# Nanobody substitutions against an HTH deoR-type domain-containing protein

A surface that mixes hydrophobic and charged side chains poses a chemical problem for any binder. Covering the hydrophobic groups is favorable, but it also strips water from the charges beside them, which then need new partners. The site studied here, on an HTH deoR-type domain-containing protein from Bacillota, had this mixed character, with leucine and isoleucine side chains lying among aspartates, lysines and arginines.

The target sequence, possibly a single domain of the protein, was: MRLLDLIFYLLKCSSKVTIKELAKTFNVSTKTIQRDLDKLSILGIPIIIYRGKDGGVEIDKNYIIAKQVLKQSDYCALITSLYIGEHLSESIHEASLIDKFRLMDPNKCSDIINHLQKRLIIDLPYPNFDLESELCQIINQALDNRAFIKLKINHEMIEVLPISYVLKPEGLCLYCYTGEYLLIQLAHICEANLSSKICTDIIIDYNDNKEKIKFI

The starting binder was a nanobody (VHH) of 124 residues: QVQLVESGGGLVQAGGSLKVSCAASGRTVSELNIAWFRQAPGKEREFVSGIKTSGLLEYADSVKGRFTISRDNTKNTVSLQMDSLKPEDTAVYYCAAVPDYVDGTDPAEDFDYWGQGTQVTVSS

Folding the sequences together gives this model.
């Protein structure tokens, strides 16, 4: 269909393209292209026309469109991923992205969603990992700055360098260093506070150190 | 019957910013093709920017990247944000409107309703 092909063409162009060039490319009159651009604007595609000698047509560069490039199998993968993600994360669930896909393309999405709900039951202990939580915001600051944090776990305080999050069947964990390597379940952390302490030791990544970590 | 009132003009230094607004009465701005024209002394009125009922945006090439047109249905206004202003932008800026009876609005003579204009002066 010409309208969809016009969107693809405009999204692929690195610079403005003239209405005359579009008319030639699609083998239609310039008046037909102008009507097509108006129709695309009604549909919510942010079309911009520049008038003058160096004028042309473009789609607003802040516009993100994935719908017209996605195959049926891509929708299946995306929806399955979101379905699983909603059961693992409250922030993904609250975003309601599956509902948005259902509204945008009900014919492609409804059968996939209904099929998943009947066949795939996600029965995990609910580690509601939320990387936007207040605790995680503090940990994220320490990760960004390569800074130590003070963690309260049970009635004890420990000072550690956070290295990475690790998602395990037990839930979300924090891989840390304090002279030795620890794997701490976030559910066991009561408080976290930033420290000004700086680590000068060489740090071993989780994937290179899996077999010798103390899990707490 | 549609009435258009421009506001927001004034004096600004080169490189500065200014926002002009066009308040409509009699009809909602979403039912109108609305455009900004400008006229410098001794020159013909020229198209600056427009917004169609469809939401399609148009700009003169001379204001590309510097001017932004927007529509606010709640206030029933169309505004032109003018950044990186040059002395060449000095003109009286007019808001014009026409109901959507056909595709496209282009020359000044195609517009039925005009405001009184607002002066924009850019000093060096």
């Amino acid at each position: 269909m010409r309208l969809l092909d016009l969107i693809f063409y405009l999204l692929k162009c690195s610079s403005k393209v003239t209405i005359k060039e579009l008319a030639k490319t699609f083998n239609v009159s310039t008046k037909t292209i102008q009507r097509d651009l108006d129709k695309l604007s009604i549909l919510g595609i942010p079309i911009i026309i520049y008038r003058g000698k160096d004028g042309g047509v473009e789609i607003d560069k802040n516009y993100i469109i994935a719908k017209q490039v996605l195959k049926q199998s891509d929708y299946c993968a995306l929806i399955t991923s979101l379905y699983i993600g909603e059961h693992l994360s409250e922030s993904i669930h609250e975003a309601s992205l599956i509902d948005k896909f259902r509204l945008m393309d009900p014919n492609k999405c409804s059968d996939i969603i209904n099929h998943l709900q009947k066949r795939l039951i996600i029965d995990l202990p609910y580690p509601n990992f939320d990387l936007e939580s207040e605790l995680c915001q503090i940990i994220n600051q320490a990760l960004d700055n390569r800074a130590f944090i003070k963690l309260k776990i049970n009635h004890e305080m420990i000072e550690v360098l956070p290295i990475s999050y690790v998602l395990k069947p037990e839930g979300l964990c924090l891989y840390c260093y304090t002279g030795e390597y620890l794997l701490i379940q976030l559910a066991h952390i009561c408080e976290a506070n930033l420290s000004s302490k700086i680590c000068t030791d060489i740090i071993i990544d989780y994937n290179d150190n899996k077999e010798k970590i103390k899990f707490i | 019957q549609v009435q258009l009132v421009e506001s927001g003009g004034g004096l600004v230094q080169a490189g500065g910013s200014l926002k002009v607004s066009c308040a409509a009465s009699g009809r909602t701005v979403s039912e109108l093709n609305i455009a900004w024209f400008r006229q410098a002394p001794g020159k013909e009125r020229e198209f600056v920017s427009g917004i169609k009922t469809s939401g399609l945006l148009e700009y003169a090439d001379s204001v590309k990247g510097r001017f932004t047109i927007s529509r606010d249905n709640t206030k029933n206004t169309v505004s032109l944000q003018m950044d990186s202003l040059k002395p060449e932008d000095t003109a009286v800026y007019y808001c014009a409107a026409v109901p959507d009876y056909v595709d496209g609005t282009d020359p000044a003579e195609d517009f039925d309703y005009w405001g009184q204009g607002t002066q924009v002066t850019v000093s060096s």

Residues were numbered sequentially along each chain, without an antibody numbering scheme. All structures and outcomes described here came from computational prediction of the interface, and none was measured in an experiment. Each variant was made from the best design so far, called the current lead, and compared with it. The starting design, which had no reliably predicted placement on the target, was the first lead.

## Variant 1: p.Leu56Lys

Replacing Leu56 in the binder's CDR2 with lysine was disfavored by the calculation. The substitution exchanged a hydrophobic side chain for a flexible, positively charged one. Neither design could be placed on the target with confidence, so no contact could explain the difference. Leu56 was retained.

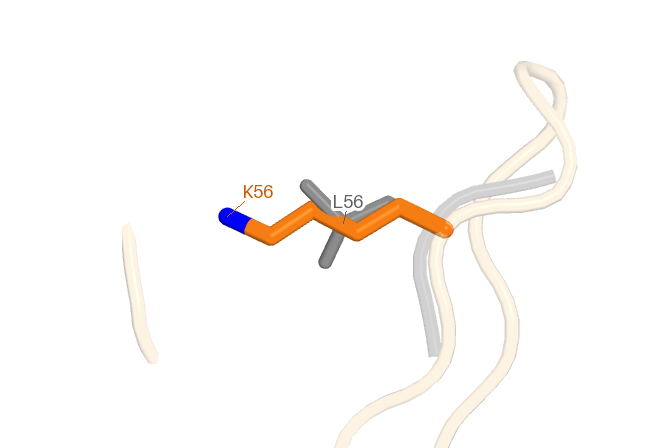
Close-up of p.Leu56Lys with the old binder laid onto the new pose, the old side chain in gray and the new in orange; target residues are blue in close-ups, but none is near enough to appear here. Each close-up shows one of several predicted models, with close polar atoms joined by dashes; the discussion ignores those that don't recur across predictions.

## Variant 2: p.Tyr59Lys

Lysine in place of the CDR2 residue Tyr59 left the prediction essentially unchanged. The binding geometry was uncertain with either side chain, so the comparison said little about the value of an aromatic ring here. The starting design remained the current lead.

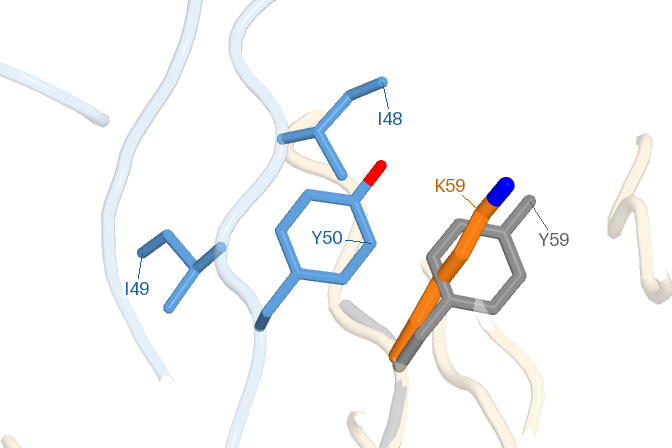
Close-up of p.Tyr59Lys with target residues Ile48, Ile49 and Tyr50.

## Variant 3: p.Val98Thr

The predicted effect of changing Val98 in CDR3 to threonine was positive. Threonine has nearly the shape of valine, with a hydroxyl in place of a methyl group. The nanobody now took up a defined position on the target, yet Thr98 itself made no consistent contact there. An indirect effect on the conformation of CDR3 was possible, although the contacts did not establish one. This variant became the current lead.

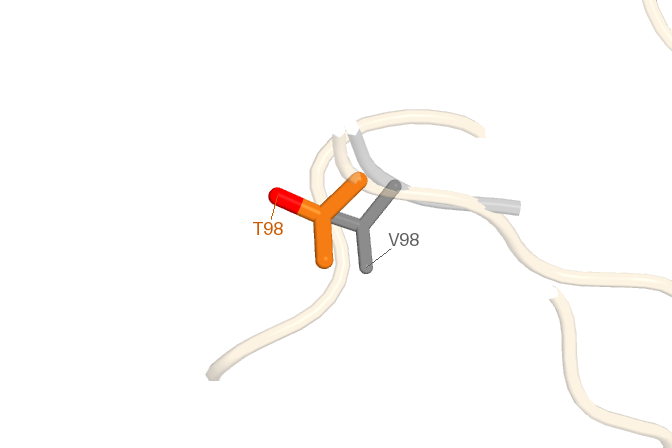
Close-up of p.Val98Thr, with no target residue near enough to be drawn.

## Variant 4: p.Tyr59Arg

Arginine at binder position 59 was predicted to weaken binding. In the current lead, Tyr59 lay against target Ile48 and Tyr50, while its backbone formed hydrogen bonds with the backbone of target Ile49 and Arg51. With arginine, the complex lost its well-defined arrangement. Arginine can make the same main-chain bonds in principle, so the likely loss was the ring that covered the target's strand. Lysine had probably seemed harmless earlier because there was no settled interface to disturb. Tyr59 stayed.

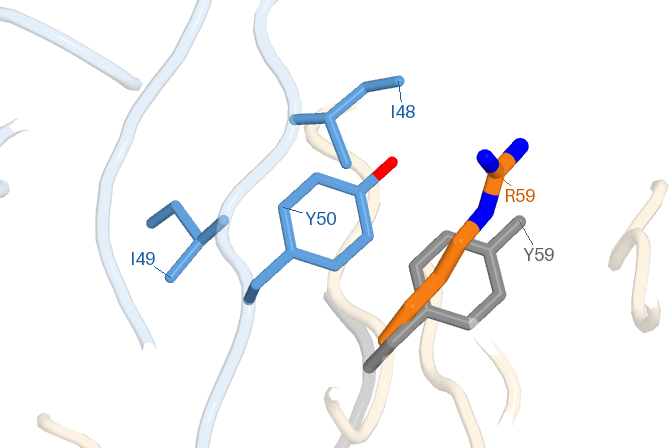
Close-up of p.Tyr59Arg beside target Ile48, Ile49 and Tyr50.

## Variant 5: p.Lys52Tyr

Exchanging Lys52 in CDR2 for tyrosine was strongly disfavored by the calculation. The lysine had formed a salt bridge with Asp38 on a target helix, whereas the tyrosine variant could not be positioned reliably. Loss of the complementary charge was a plausible cause, and the rigid ring may also have fitted poorly. The substitution was dropped.

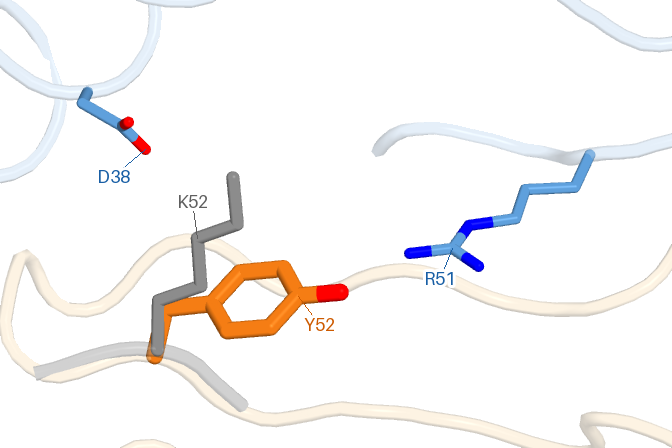
Close-up of p.Lys52Tyr, with the variant laid onto the earlier design's pose and target Asp38 and Arg51 drawn.

## Variant 6: p.Gly104Gln

The variant carrying glutamine instead of Gly104 in CDR3 was about level with the current lead by the score. Glycine had only grazed target Gln34 and Arg51. Glutamine rested against target Ile19, Gln34 and Ile49, and a hydrogen bond involving backbone linked it to target Arg51. The added contact brought no net gain, perhaps because ordering a long polar side chain has a cost of its own. Gly104 was kept.

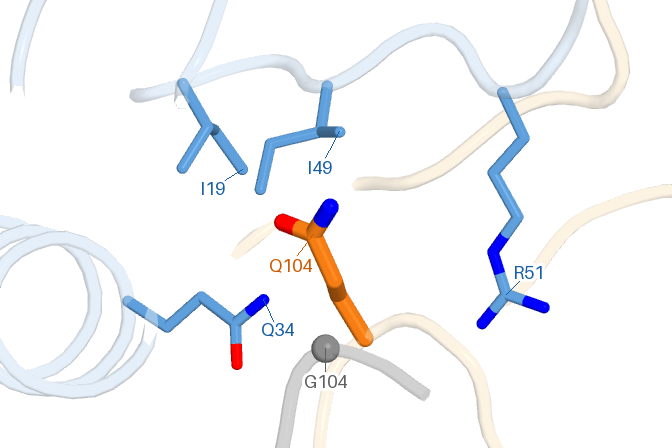
Close-up of p.Gly104Gln with target Ile19, Gln34, Ile49 and Arg51.

## Variant 7: p.Ile34Thr

Changing the binder's Ile34, in CDR1, to threonine had a neutral predicted effect. Neither residue engaged the target in a sustained way, which was consistent with a position that could accept a smaller, more polar side chain. The change was not carried forward.

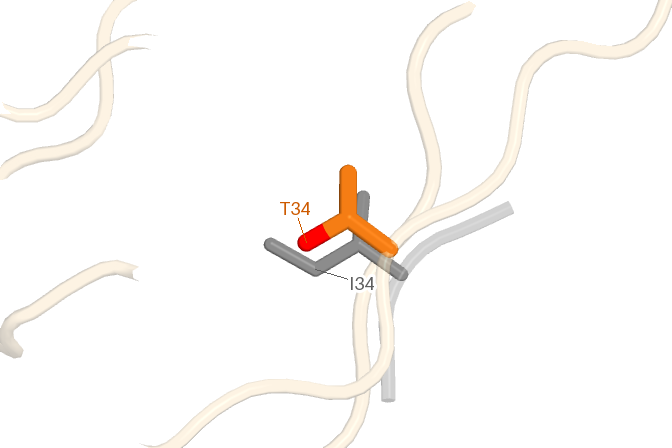
Close-up of p.Ile34Thr, with no target residue within drawing range.

## Variant 8: p.Tyr101Arg

The calculation neither favored nor disfavored arginine in place of Tyr101 in CDR3. Tyrosine had formed a hydrogen bond to target Asp38. Arginine gave up that bond and brought its positive charge near target Arg35. Both changes looked unfavorable, so the contacts did not explain the result, though it suggested that the tyrosine's bond was dispensable. The current lead kept Tyr101.

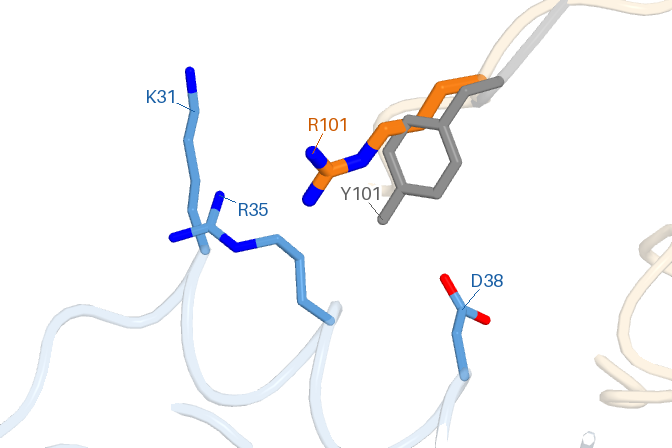
Close-up of p.Tyr101Arg with target Lys31, Arg35 and Asp38.

## Variant 9: p.Ser54His

Histidine in place of Ser54 in CDR2 had a large negative predicted effect. The serine had sat against Asp38 and Ile42 of the target helix and made a hydrogen bond to that aspartate. With histidine, no dependable binding geometry emerged. The imidazole ring was probably too large for a position so close to the helix, and Ser54 was retained.

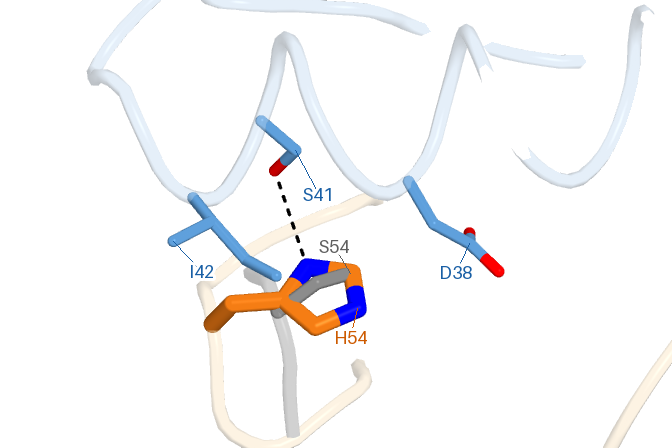
Close-up of p.Ser54His with target Asp38, Ser41 and Ile42.

## Variant 10: p.Leu56Ile

Converting Leu56 in CDR2 to its isomer isoleucine was predicted to strengthen binding. Leucine had contacted target Leu37, Asp38, Ile47 and Ile49, a largely hydrophobic patch spanning helix and strand. Isoleucine preserved those contacts and also reached target Ser41, through both packing and a backbone hydrogen bond. Nearby, binder Ser54 gained its own backbone hydrogen bond to the same serine.

Moving the branch point closer to the main chain appeared to seat the loop better against the helix without sacrificing hydrophobic character. The variant, carrying Ile56 and Thr98, became the current lead.

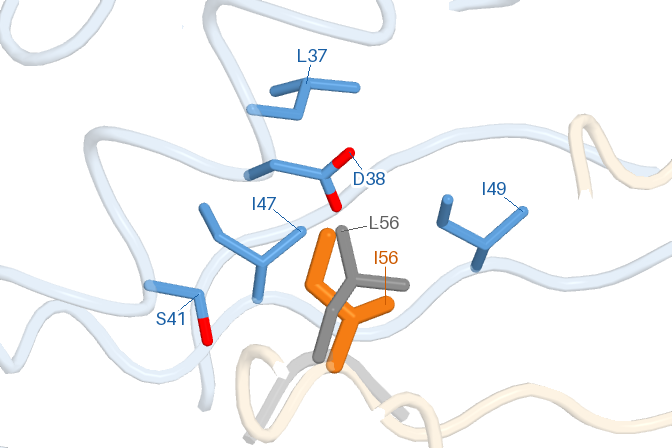
Close-up of p.Leu56Ile among target Leu37, Asp38, Ser41, Ile47 and Ile49.

## Variant 11: p.Ser54Asn

With asparagine at binder position 54, the design was far inferior by the score. Serine in the current lead combined hydrogen bonds to target Asp38 and Ser41 with close contact to Asp38 and Ile42, while the asparagine variant had no trustworthy placement. An amide can also donate hydrogen bonds, so polarity alone seemed insufficient, and the side chain's size and reach probably mattered. The current lead was unchanged.

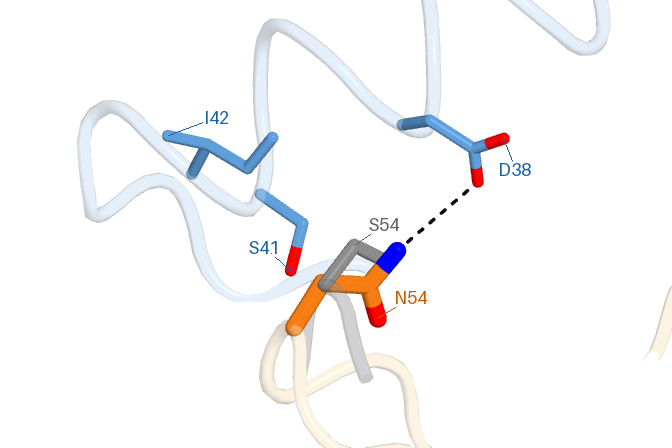
Close-up of p.Ser54Asn beside target Asp38, Ser41 and Ile42.

## Variant 12: p.Ser54Tyr

Substituting tyrosine for binder Ser54 was predicted to weaken binding greatly. The serine's contacts with target Asp38, Ser41 and Ile42 gave way to a complex of uncertain geometry. Tyrosine also has a hydroxyl, but holds it at the far end of a bulky ring, where it presumably could not stand in for that of serine. The variant was set aside.

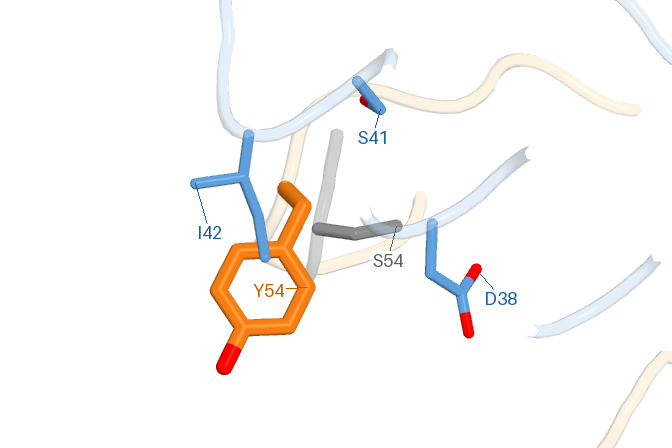
Close-up of p.Ser54Tyr with Asp38, Ser41 and Ile42 of the target.

## Variant 13: p.Ser54Gly

The calculation heavily disfavored reducing binder Ser54 to glycine. The backbone hydrogen bond to target Ser41 survived, but the bond to target Asp38 and the packing against Asp38 and Ile42 disappeared. Crowding could not account for this result, which implied that the serine side chain made a contribution of its own. Glycine may also have made the loop more flexible. Serine was kept.

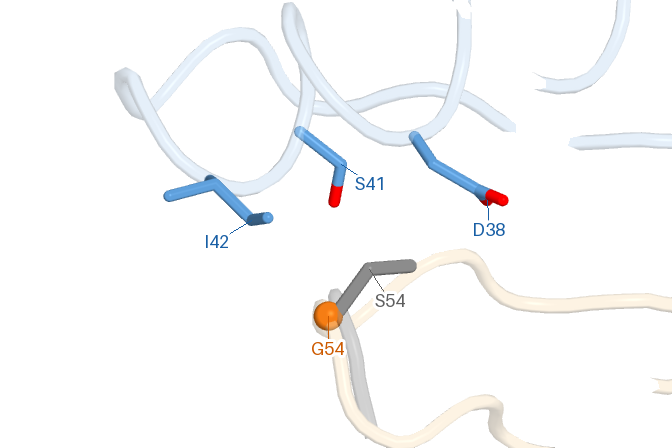
Close-up of p.Ser54Gly near target Asp38, Ser41 and Ile42.

## Variant 14: p.Ser54Ala

For alanine in place of binder Ser54, the predicted effect was negative, though less severe than for glycine. Alanine still touched target Asp38 and Ile42 and kept the backbone hydrogen bond to target Ser41. Lacking a hydroxyl, it lost the hydrogen bond to Asp38, and binder Tyr101 lost its bond to that residue too.

Together, the substitutions at this position suggested that a small side chain supplied useful packing, that the hydroxyl added to it, and that larger groups did not fit. Ser54 remained in the current lead.

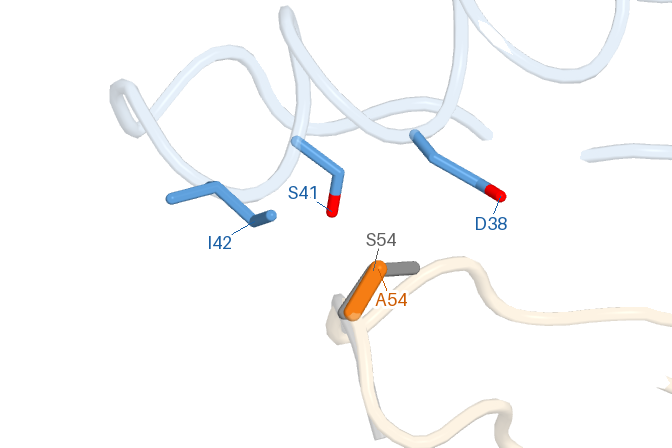
Close-up of p.Ser54Ala alongside target Asp38, Ser41 and Ile42.

## Variant 15: p.Pro107Lys

Replacing Pro107 in CDR3 with lysine gave a design that was superior by the score. Neither residue had a persistent contact with the target, but the neighboring binder residue Asp106 now lay against target Arg51. Proline restricts the backbone, and its removal may have let the loop bring the aspartate toward the oppositely charged arginine. Lys107 joined Ile56 and Thr98 in the current lead.

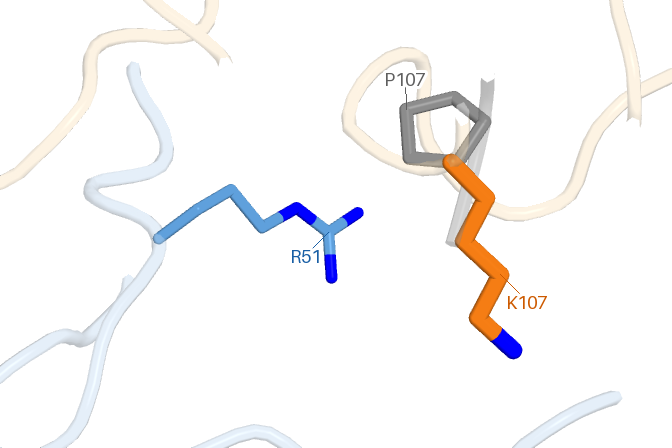
Close-up of p.Pro107Lys with target Arg51.

## Variant 16: p.Asp106Lys

A charge reversal in CDR3, from Asp106 to lysine, was predicted to weaken binding sharply. Aspartate had rested against target Arg51, whereas lysine made only marginal contact with it. Although the aspartate had not been modelled in a salt bridge, a negative charge probably suited the surroundings of this arginine much better than a positive one. Asp106 was retained.

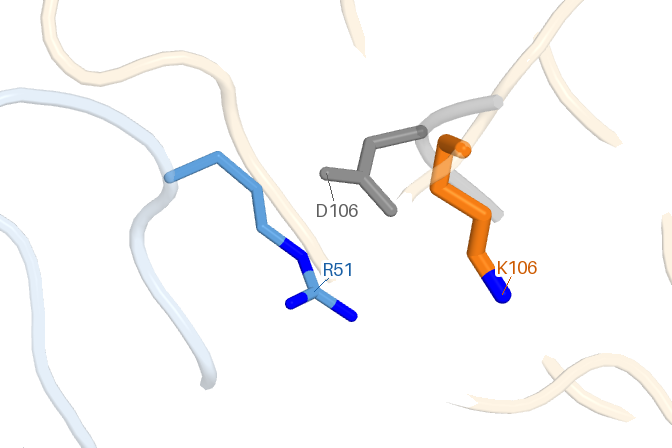
Close-up of p.Asp106Lys with target Arg51.

## Variant 17: p.Ile56Gln

Glutamine in place of Ile56 in CDR2 had a strongly negative predicted effect. It still contacted target Ile47 and Ile49 and formed a hydrogen bond to the backbone of target Leu37. However, it lost isoleucine's packing against target Leu37, Asp38 and Ser41, along with the backbone hydrogen bond to Ser41. Binder Ser54 also lost its bonds to target Asp38 and Ser41.

A polar group on this hydrophobic patch appeared to unsettle the adjoining part of the loop, a reading compatible with the earlier result for lysine. Ile56 stayed.

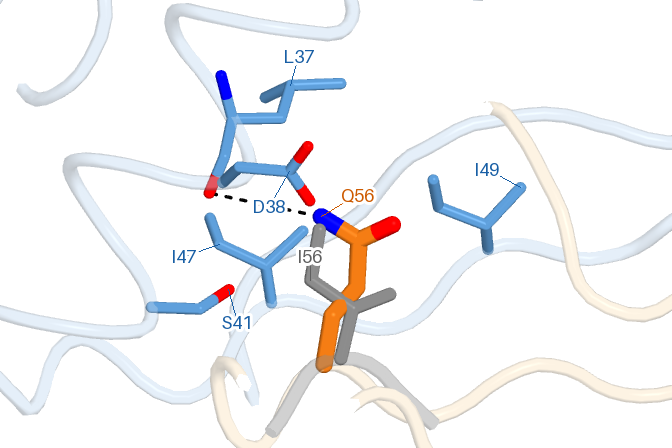
Close-up of p.Ile56Gln among target Leu37, Asp38, Ser41, Ile47 and Ile49.

## Variant 18: p.Lys52Gly

The variant with glycine instead of Lys52 in CDR2 was markedly inferior by the score. The salt bridge to target Asp38 vanished, glycine made no lasting contact in its place, and binder Tyr101 lost its hydrogen bond to the same aspartate. Because bulky tyrosine and minimal glycine both fared so poorly, the missing charge pair was the simplest shared explanation. Lys52 was kept.

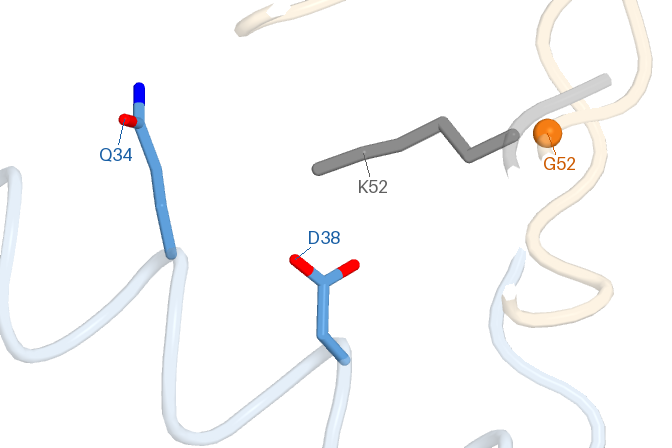
Close-up of p.Lys52Gly with target Gln34 and Asp38.

## Final design: p.Leu56Ile, p.Val98Thr and p.Pro107Lys

The best design overall was variant 15, with this sequence: QVQLVESGGGLVQAGGSLKVSCAASGRTVSELNIAWFRQAPGKEREFVSGIKTSGILEYADSVKGRFTISRDNTKNTVSLQMDSLKPEDTAVYYCAATPDYVDGTDKAEDFDYWGQGTQVTVSS

It was far superior to the starting design by the score, and its interface was predicted with moderate confidence. Of the substituted residues, only Ile56 made steady contact with the target.

Much of the modelled interface came from unchanged residues. The backbone of binder Leu57 paired with that of target Ile47 and Ile49, and binder Tyr59 and Asp61 continued the pairing as far as target Arg51. That arginine also formed a salt bridge with binder Glu58 and touched binder Phe47 and Asp106. Elsewhere, binder Asp103 met target Gln34, and binder Lys64 met target Tyr50. Some like charges remained close together, with binder Asp61 near target Asp54 and binder Lys64 near target Lys16, but no variant tested their cost.

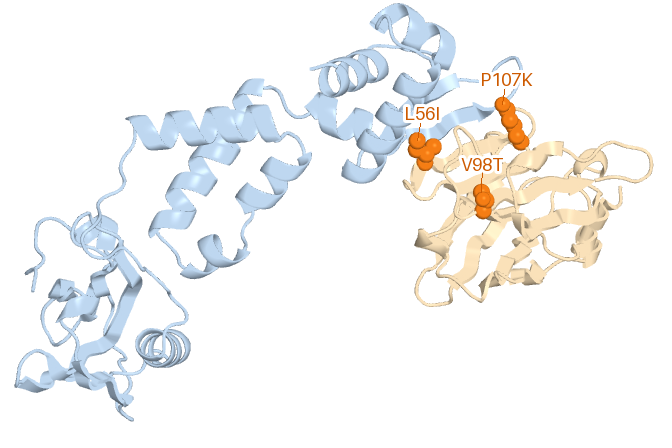
The whole final complex, with the target in pale blue, the binder in pale orange and the side chains that differ from the start as orange spheres.

## What this target wanted from a binder

The predictions favored an interface carried by CDR2, lying against the target helix and pairing with the adjacent strand. Around target Asp38, they favored a positively charged lysine at binder position 52 and a small, hydroxyl-bearing serine at 54. The patch formed by target Leu37, Ile47 and Ile49 was best matched by a branched hydrophobic side chain at binder position 56, with isoleucine ahead of leucine. Tyrosine at binder position 59 suited target Ile48 and Tyr50, and aspartate at binder position 106 suited target Arg51. Binder Thr98 and Lys107 were also favored, probably through indirect effects on CDR3, while the substitutions tried at binder positions 34, 101 and 104 made little difference.

By the same predictions, the binder changes to avoid were removing the charge at 52, enlarging or trimming the serine at 54, placing a polar or charged side chain at 56, trading the ring at 59 for arginine, and putting a positive charge at 106.